# Side-chain swaps in a minibinder against a Dysgonomonas lipase

This site on a Dysgonomonas lipase poses a mixed chemical problem. Nonpolar side chains lie among histidines, charged residues and exposed backbone, so a binder has to cover greasy surface without leaving polar groups unpartnered. The starting design is a helical minibinder of 89 residues. All structures and binding effects here are computed, not measured.

Target sequence: MSDISERVVFIGDSIFEYWEKEDPLFFADNHYISKGIRGQTTGQILARFEEDVIALKPSIVVIEGGLNDISEYESGPYNEDETMRNIIEMTELADFHGIKVILLSVPYTSAFGWGIHIENPQERTQSLNLKIKEFALKEHIMHVDCFAPMLTDKGVMARKYIPDDIHPNAKGYALMKPLIQQAISALR

Starting binder: MSKEFEEAFKEFLKGLDEKEAKELLFGLYKGYDELAKFLMEKEEENPDFTEKDFIEEAADGNLLIFLTQKRLIDLKQERRRRKKKGGKN

Each variant is built on and compared with the current lead, initially the starting design. Swapped residues are always the binder's, and their contact partners are the target's.

## Gln69Tyr

Gln69, on the binder's third helix, rests against Met142 and hydrogen-bonds to the backbone of His143. If it becomes tyrosine, the binder is predicted to bind far less strongly. No reliable bound arrangement emerges. The bulky ring probably cannot reproduce the amide's bond to the target strand.

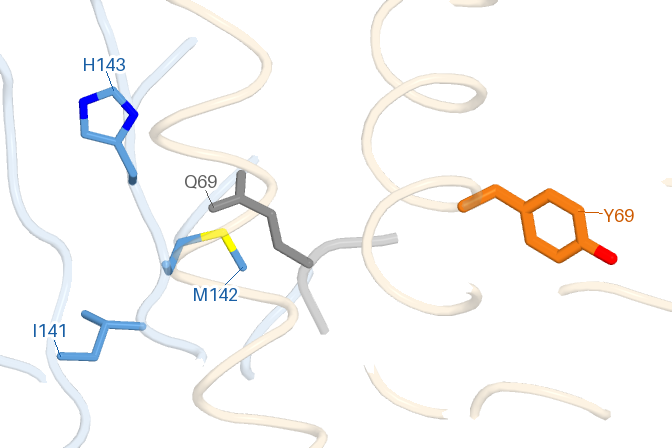
Gln69Tyr near target Met142 and His143, with the old side chain gray, the new one orange and target residues blue. In every panel, a dashed line is a polar contact in that particular model; the discussion ignores those that don't recur across predictions.

## Glu51Leu

Glu51, early in the third helix, lies against Lys171. The leucine variant shows a large loss in predicted affinity. Leu51 finds no lasting partner, and binder Ala59 leaves Pro178. An acid likely suits the neighboring lysine better than a hydrocarbon does.

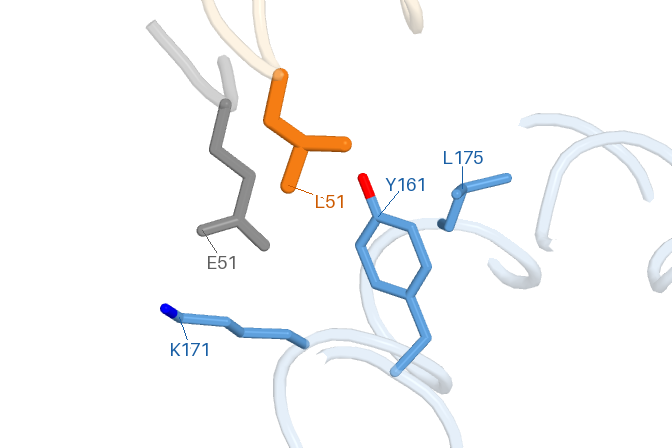
Glu51Leu beside target Tyr161, Lys171 and Leu175.

## Met40Glu + Gln69Leu

Met40, on the second helix, grazes Pro149, Met150, Leu151 and Tyr161, while Gln69 bonds to the His143 backbone. Evaluated together, these swaps give far weaker predicted binding, with no dependable placement on the target. Leucine cannot make glutamine's hydrogen bond, and glutamate brings charge to a mostly nonpolar patch. Either could be responsible.

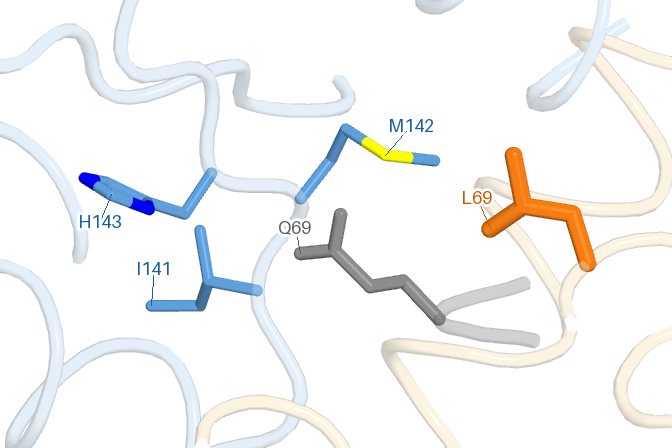
Gln69Leu beside target Ile141, Met142 and His143.

## Lys70Glu + Leu72Val

On the third helix, Lys70 contacts Ala186 and Leu187, and Leu72 contacts His140. Introduced into the current lead, this pair is a major setback for modelled binding. The binder's position becomes uncertain. Both replacements are shorter and may fail to reach their partners, though the charge reversal could also matter.

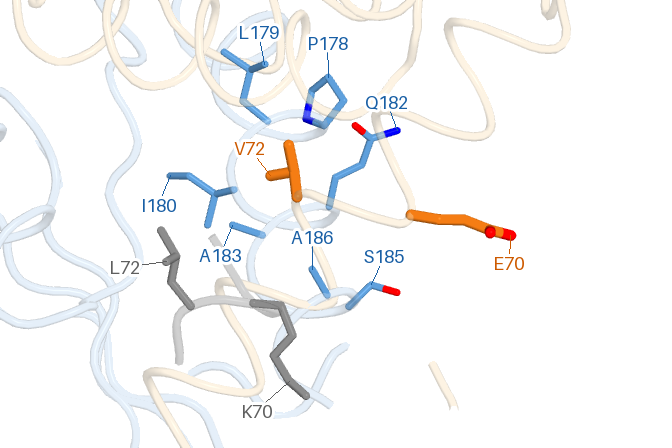
Lys70Glu + Leu72Val, with target Gln182, Ala183 and Ala186.

## Phe26Ile + Leu63Gln

Phe26, on the second helix, meets Leu137, and Leu63, on the third, meets Gln182. With both swaps, the binder is expected to grip the target better, and it becomes the current lead. Ile26 keeps the Leu137 contact and binder Leu25 joins it, while Gln63 only brushes Gln182. Removing the ring may let the second helix settle against Leu137, but neither swap is tested alone.

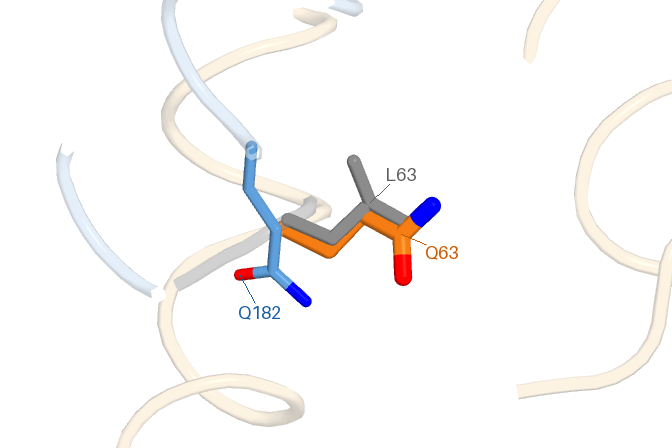
Leu63Gln beside target Gln182.

## Glu18Phe + Leu25Phe + Tyr32Phe

Along the second helix, Glu18 hydrogen-bonds to His140, Leu25 touches Leu137 and Tyr32 touches Pro149. According to the structural model, these swaps greatly decrease binding. No trustworthy complex is available to inspect. Loss of the His140 hydrogen bond is a plausible cause, as is crowding at position 25.

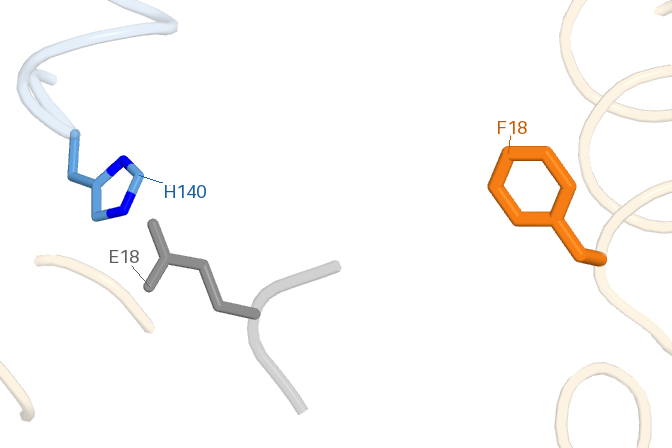
Glu18Phe beside target His140.

## Ala36Thr + Glu41Lys + Gln63Leu

Ala36 and Glu41, on the second helix, have no persistent partners, and Gln63 skims Gln182. If the binder takes all three swaps, it is predicted to bind more strongly, so this variant becomes the current lead.

Thr36 now reaches Pro149, Lys41 stays off the target, and the restored Leu63 still only skims Gln182. Binder Glu43 loses its hydrogen bond to Tyr161, but binder Glu44 no longer sits near the like-charged Asp153. Added packing and reduced repulsion may together explain the gain.

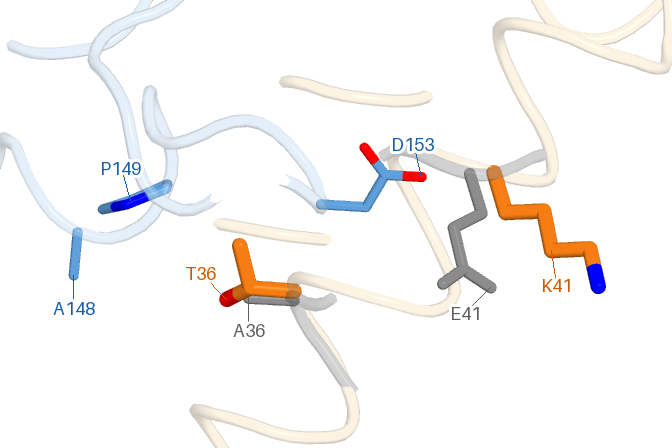
Ala36Thr + Glu41Lys, with target Ala148, Pro149 and Asp153.

## Leu72Thr

Leu72 leans on His140. The threonine variant shows a steep drop in predicted affinity and has no well-defined bound position. Threonine is short, branches next to the backbone and favors helices less than leucine does, so it probably covers the histidine ring poorly.

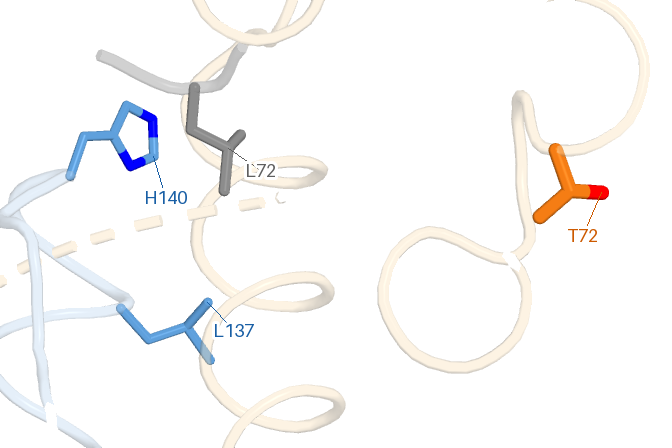
Leu72Thr near target Leu137 and His140.

## Glu51Asp

In the current lead, Glu51 both touches Lys171 and forms a salt bridge with it. On evaluation, the aspartate variant is predicted to bind about as strongly, and the swap is not kept. Asp51 pairs with both Lys160 and Lys171, and the backbone of binder Ala59 bonds to Gln182, but binder Ile26 leaves Leu137. Charge seems to matter more than length here.

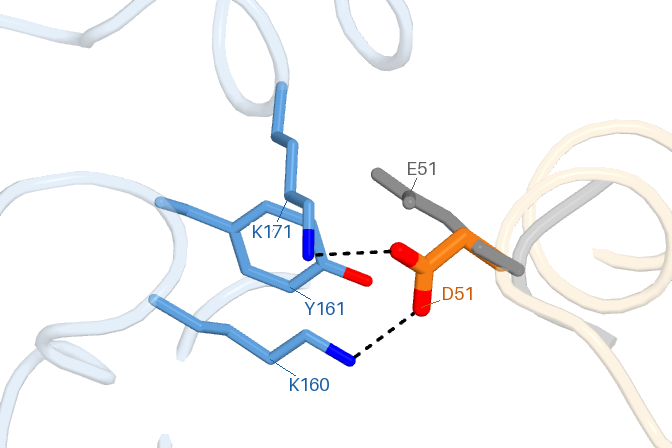
Glu51Asp with target Lys160, Tyr161 and Lys171.

## Phe54Ser + Ile55His + Leu72Gln

On the third helix, Phe54 covers Leu175, Ile55 spans Ala174, Leu175 and Pro178, and Leu72 meets His140. Introduced together, the swaps are a setback for predicted binding.

Ser54 loses contact and His55 retains only Leu175, while Gln72 still reaches His140. Binder Tyr32 and Thr36 leave Pro149, and binder Met40 leaves Met150, although binder Glu51 gains a salt bridge to Lys160. Thinner nonpolar packing is the likely cost.

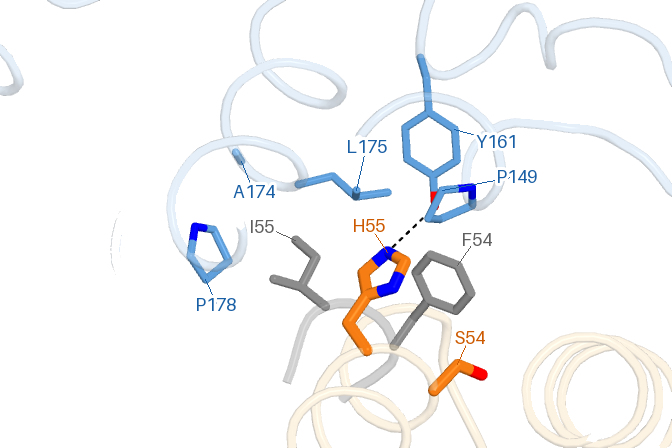
Phe54Ser + Ile55His near target Tyr161, Ala174, Leu175 and Pro178.

## Tyr29Glu + Phe66Trp + Ile73Gln

Tyr29, on the second helix, lies along Lys133. On the third, Phe66 sits among Met142, Val144, Leu179, Gln182 and Ala183, and Ile73 contacts His140 and Met142. With these swaps, the modelled grip is far worse.

Glu29 gains a salt bridge to Lys133. Trp66 hydrogen-bonds to the Leu179 backbone but gives up Met142, and Gln73 makes only glancing contacts. The second helix trades contacts at Leu137, Pro149 and Leu151 for others at Ala158, Lys160 and Tyr161. The new polar bonds apparently cannot offset the disturbed packing.

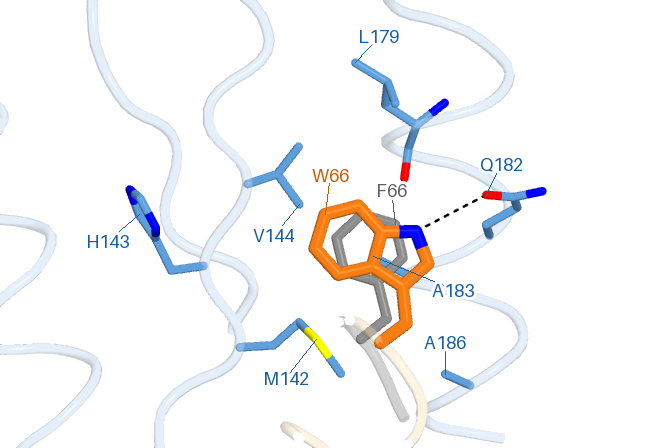
Phe66Trp among target Met142, Val144, Leu179, Gln182 and Ala183.

## Glu43Asp + Glu51Trp + Ala59Ile

Glu43 and Glu51 form salt bridges with Lys160 and Lys171 respectively, and Ala59, on the third helix, touches Pro178. According to the structural model, this combination decreases binding. Asp43 and Trp51 hold no steady partners, and Ile59 merely grazes Gln182. Binder Glu44 again approaches Asp153, and binder Ile26 leaves Leu137. Poorer charge pairing probably contributes.

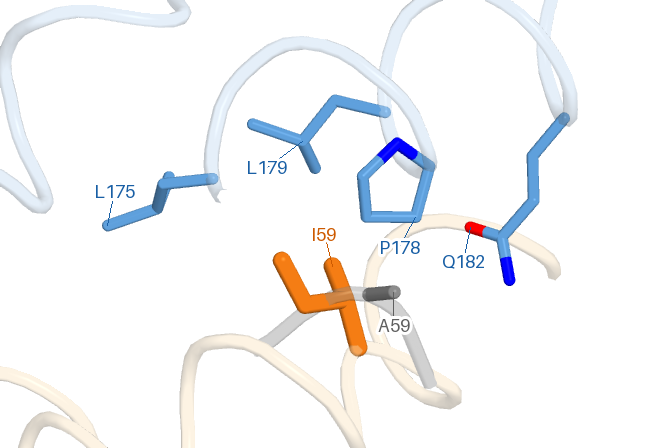
Ala59Ile near target Pro178, Leu179 and Gln182.

## Met40Gly + Glu51Asp + Gln69Phe

Met40 now rests on Met150 and Leu151, Glu51 pairs with Lys171, and Gln69 bonds to the His143 backbone. If all three are swapped, the binder is expected to bind far less strongly. It cannot be placed with confidence. Since Glu51Asp alone is neutral, suspicion falls on glycine, which removes packing and can loosen a helix, and on phenylalanine, which cannot supply the hydrogen bond.

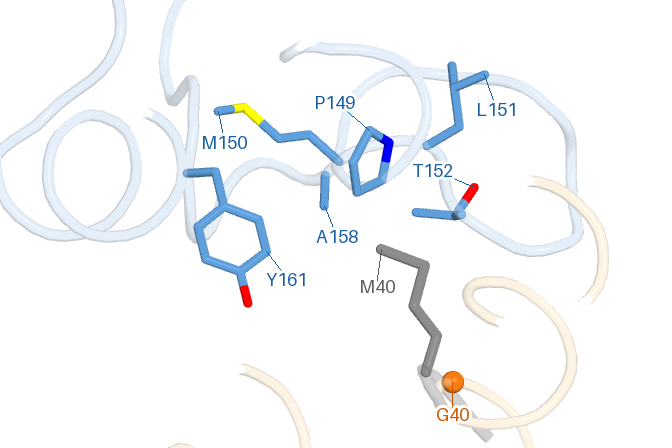
Met40Gly near target Met150, Leu151 and Tyr161.

## Phe66Val

Phe66 occupies the patch formed by Met142, Val144, Leu179, Gln182 and Ala183. The valine variant gains predicted affinity and becomes the current lead.

Val66 keeps only Met142, Gln182 and Ala183. However, binder Asn62 gains hydrogen bonds to Gln182 and the Leu179 backbone, and the backbone of binder Ala59 bonds to Gln182. The smaller side chain may let the third helix seat better, to the benefit of its neighbors.

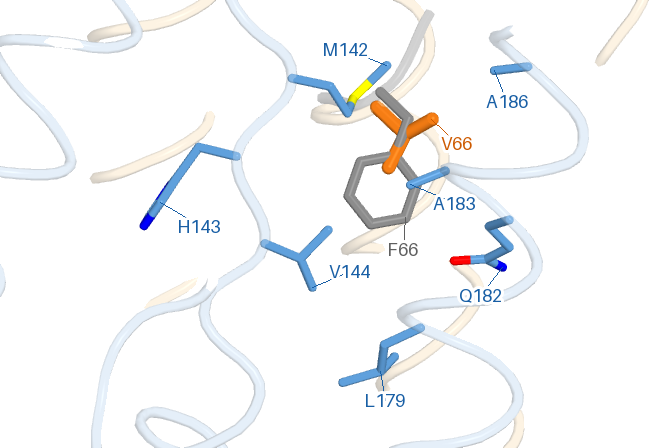
Phe66Val among target Met142, Val144, Leu179, Gln182 and Ala183.

## Gln69Met + Leu72Val + Ile73Tyr

Gln69 contacts Met142 and bonds to the His143 backbone, Leu72 meets His140, and Ile73 meets Met142. Evaluated as a set, the swaps give much weaker computed binding and no convincing bound arrangement. The missing amide, the short branched valine and the bulky tyrosine could each disrupt this stretch.

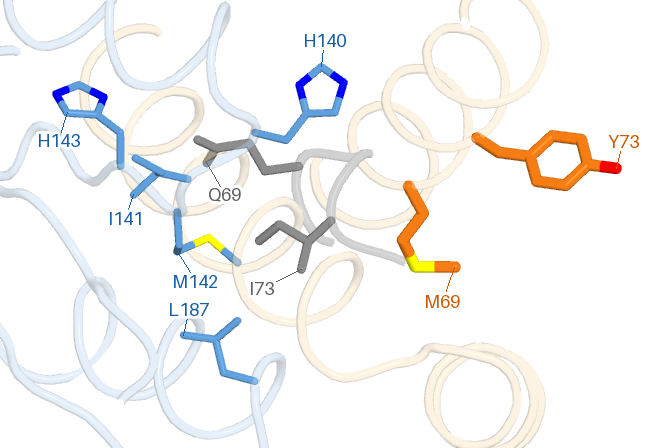
Gln69Met + Ile73Tyr near target His140, Met142 and His143.

## Tyr29Gln

Tyr29 lies against Lys133. Introduced here, glutamine is a neutral change for predicted binding and is not carried forward. Gln29 keeps the lysine contact, though binder Ala59 loses Pro178. The aromatic ring appears dispensable.

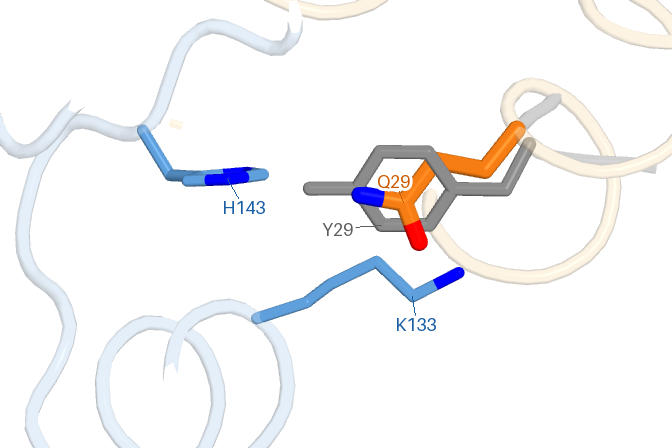
Tyr29Gln with target Lys133 and His143.

## Ala59Lys

Ala59 touches Pro178 and bonds through its backbone to Gln182. With lysine, the modelled grip is about the same, so the current lead stands. Lys59 preserves both interactions, while binder Val66 loses Gln182. The swap is probably tolerated because the bond comes from the main chain and lysine is flexible.

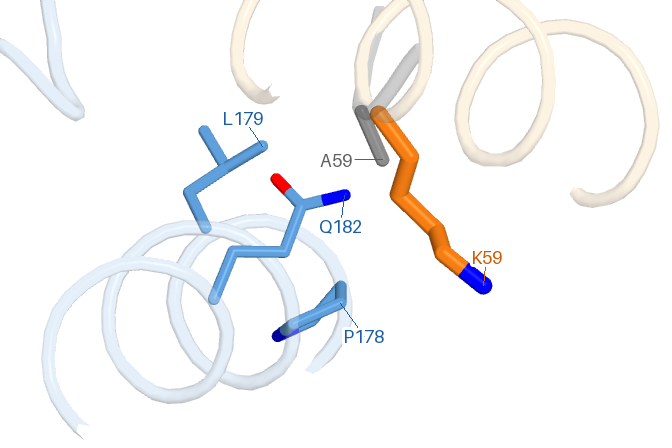
Ala59Lys beside target Pro178, Leu179 and Gln182.

## The final design and what the target wants

The best design carries Phe26Ile + Ala36Thr + Glu41Lys + Phe66Val. It is predicted to bind far better than the start, and its interface is modelled with confidence.

Final binder: MSKEFEEAFKEFLKGLDEKEAKELLIGLYKGYDELTKFLMKKEEENPDFTEKDFIEEAADGNLLIVLTQKRLIDLKQERRRRKKKGGKN

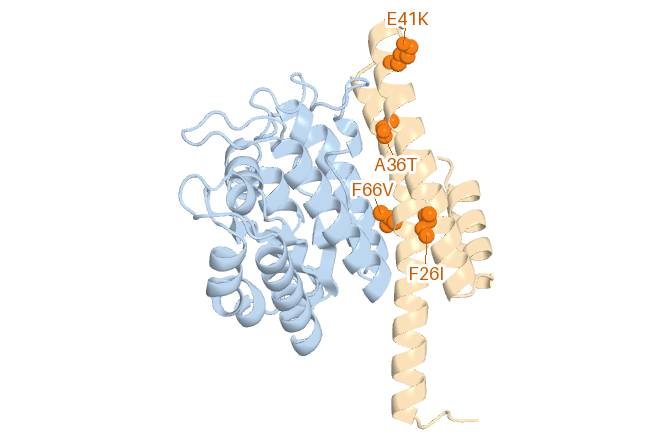
The final complex, with the target pale blue, the binder pale orange and side chains that differ from the start as orange spheres.

The predictions favor a third helix that carries most of the interface. Binder position 69 wants glutamine, whose amide reaches the target's His143 backbone, and position 72 wants leucine's reach toward target His140. Position 66 prefers compact valine to phenylalanine, apparently helping binder Asn62 form its hydrogen bonds. Position 51 wants an acid, of either length, near target Lys171.

Combined swaps give less direct support for nonpolar side chains at binder positions 40, 54, 55 and 73, and for glutamates at 18 and 43. Ile26, Thr36 and Lys41 arrive only in combinations, and of these just Thr36 contacts the target in the final complex. Position 29 tolerates glutamine and position 59 tolerates lysine.

The predictions disfavor losing the amide at 69, short branched residues at 72 and nonpolar residues at 51. They also caution against judging a swap by its own contacts, since a side chain that touches less can leave the whole helix better placed.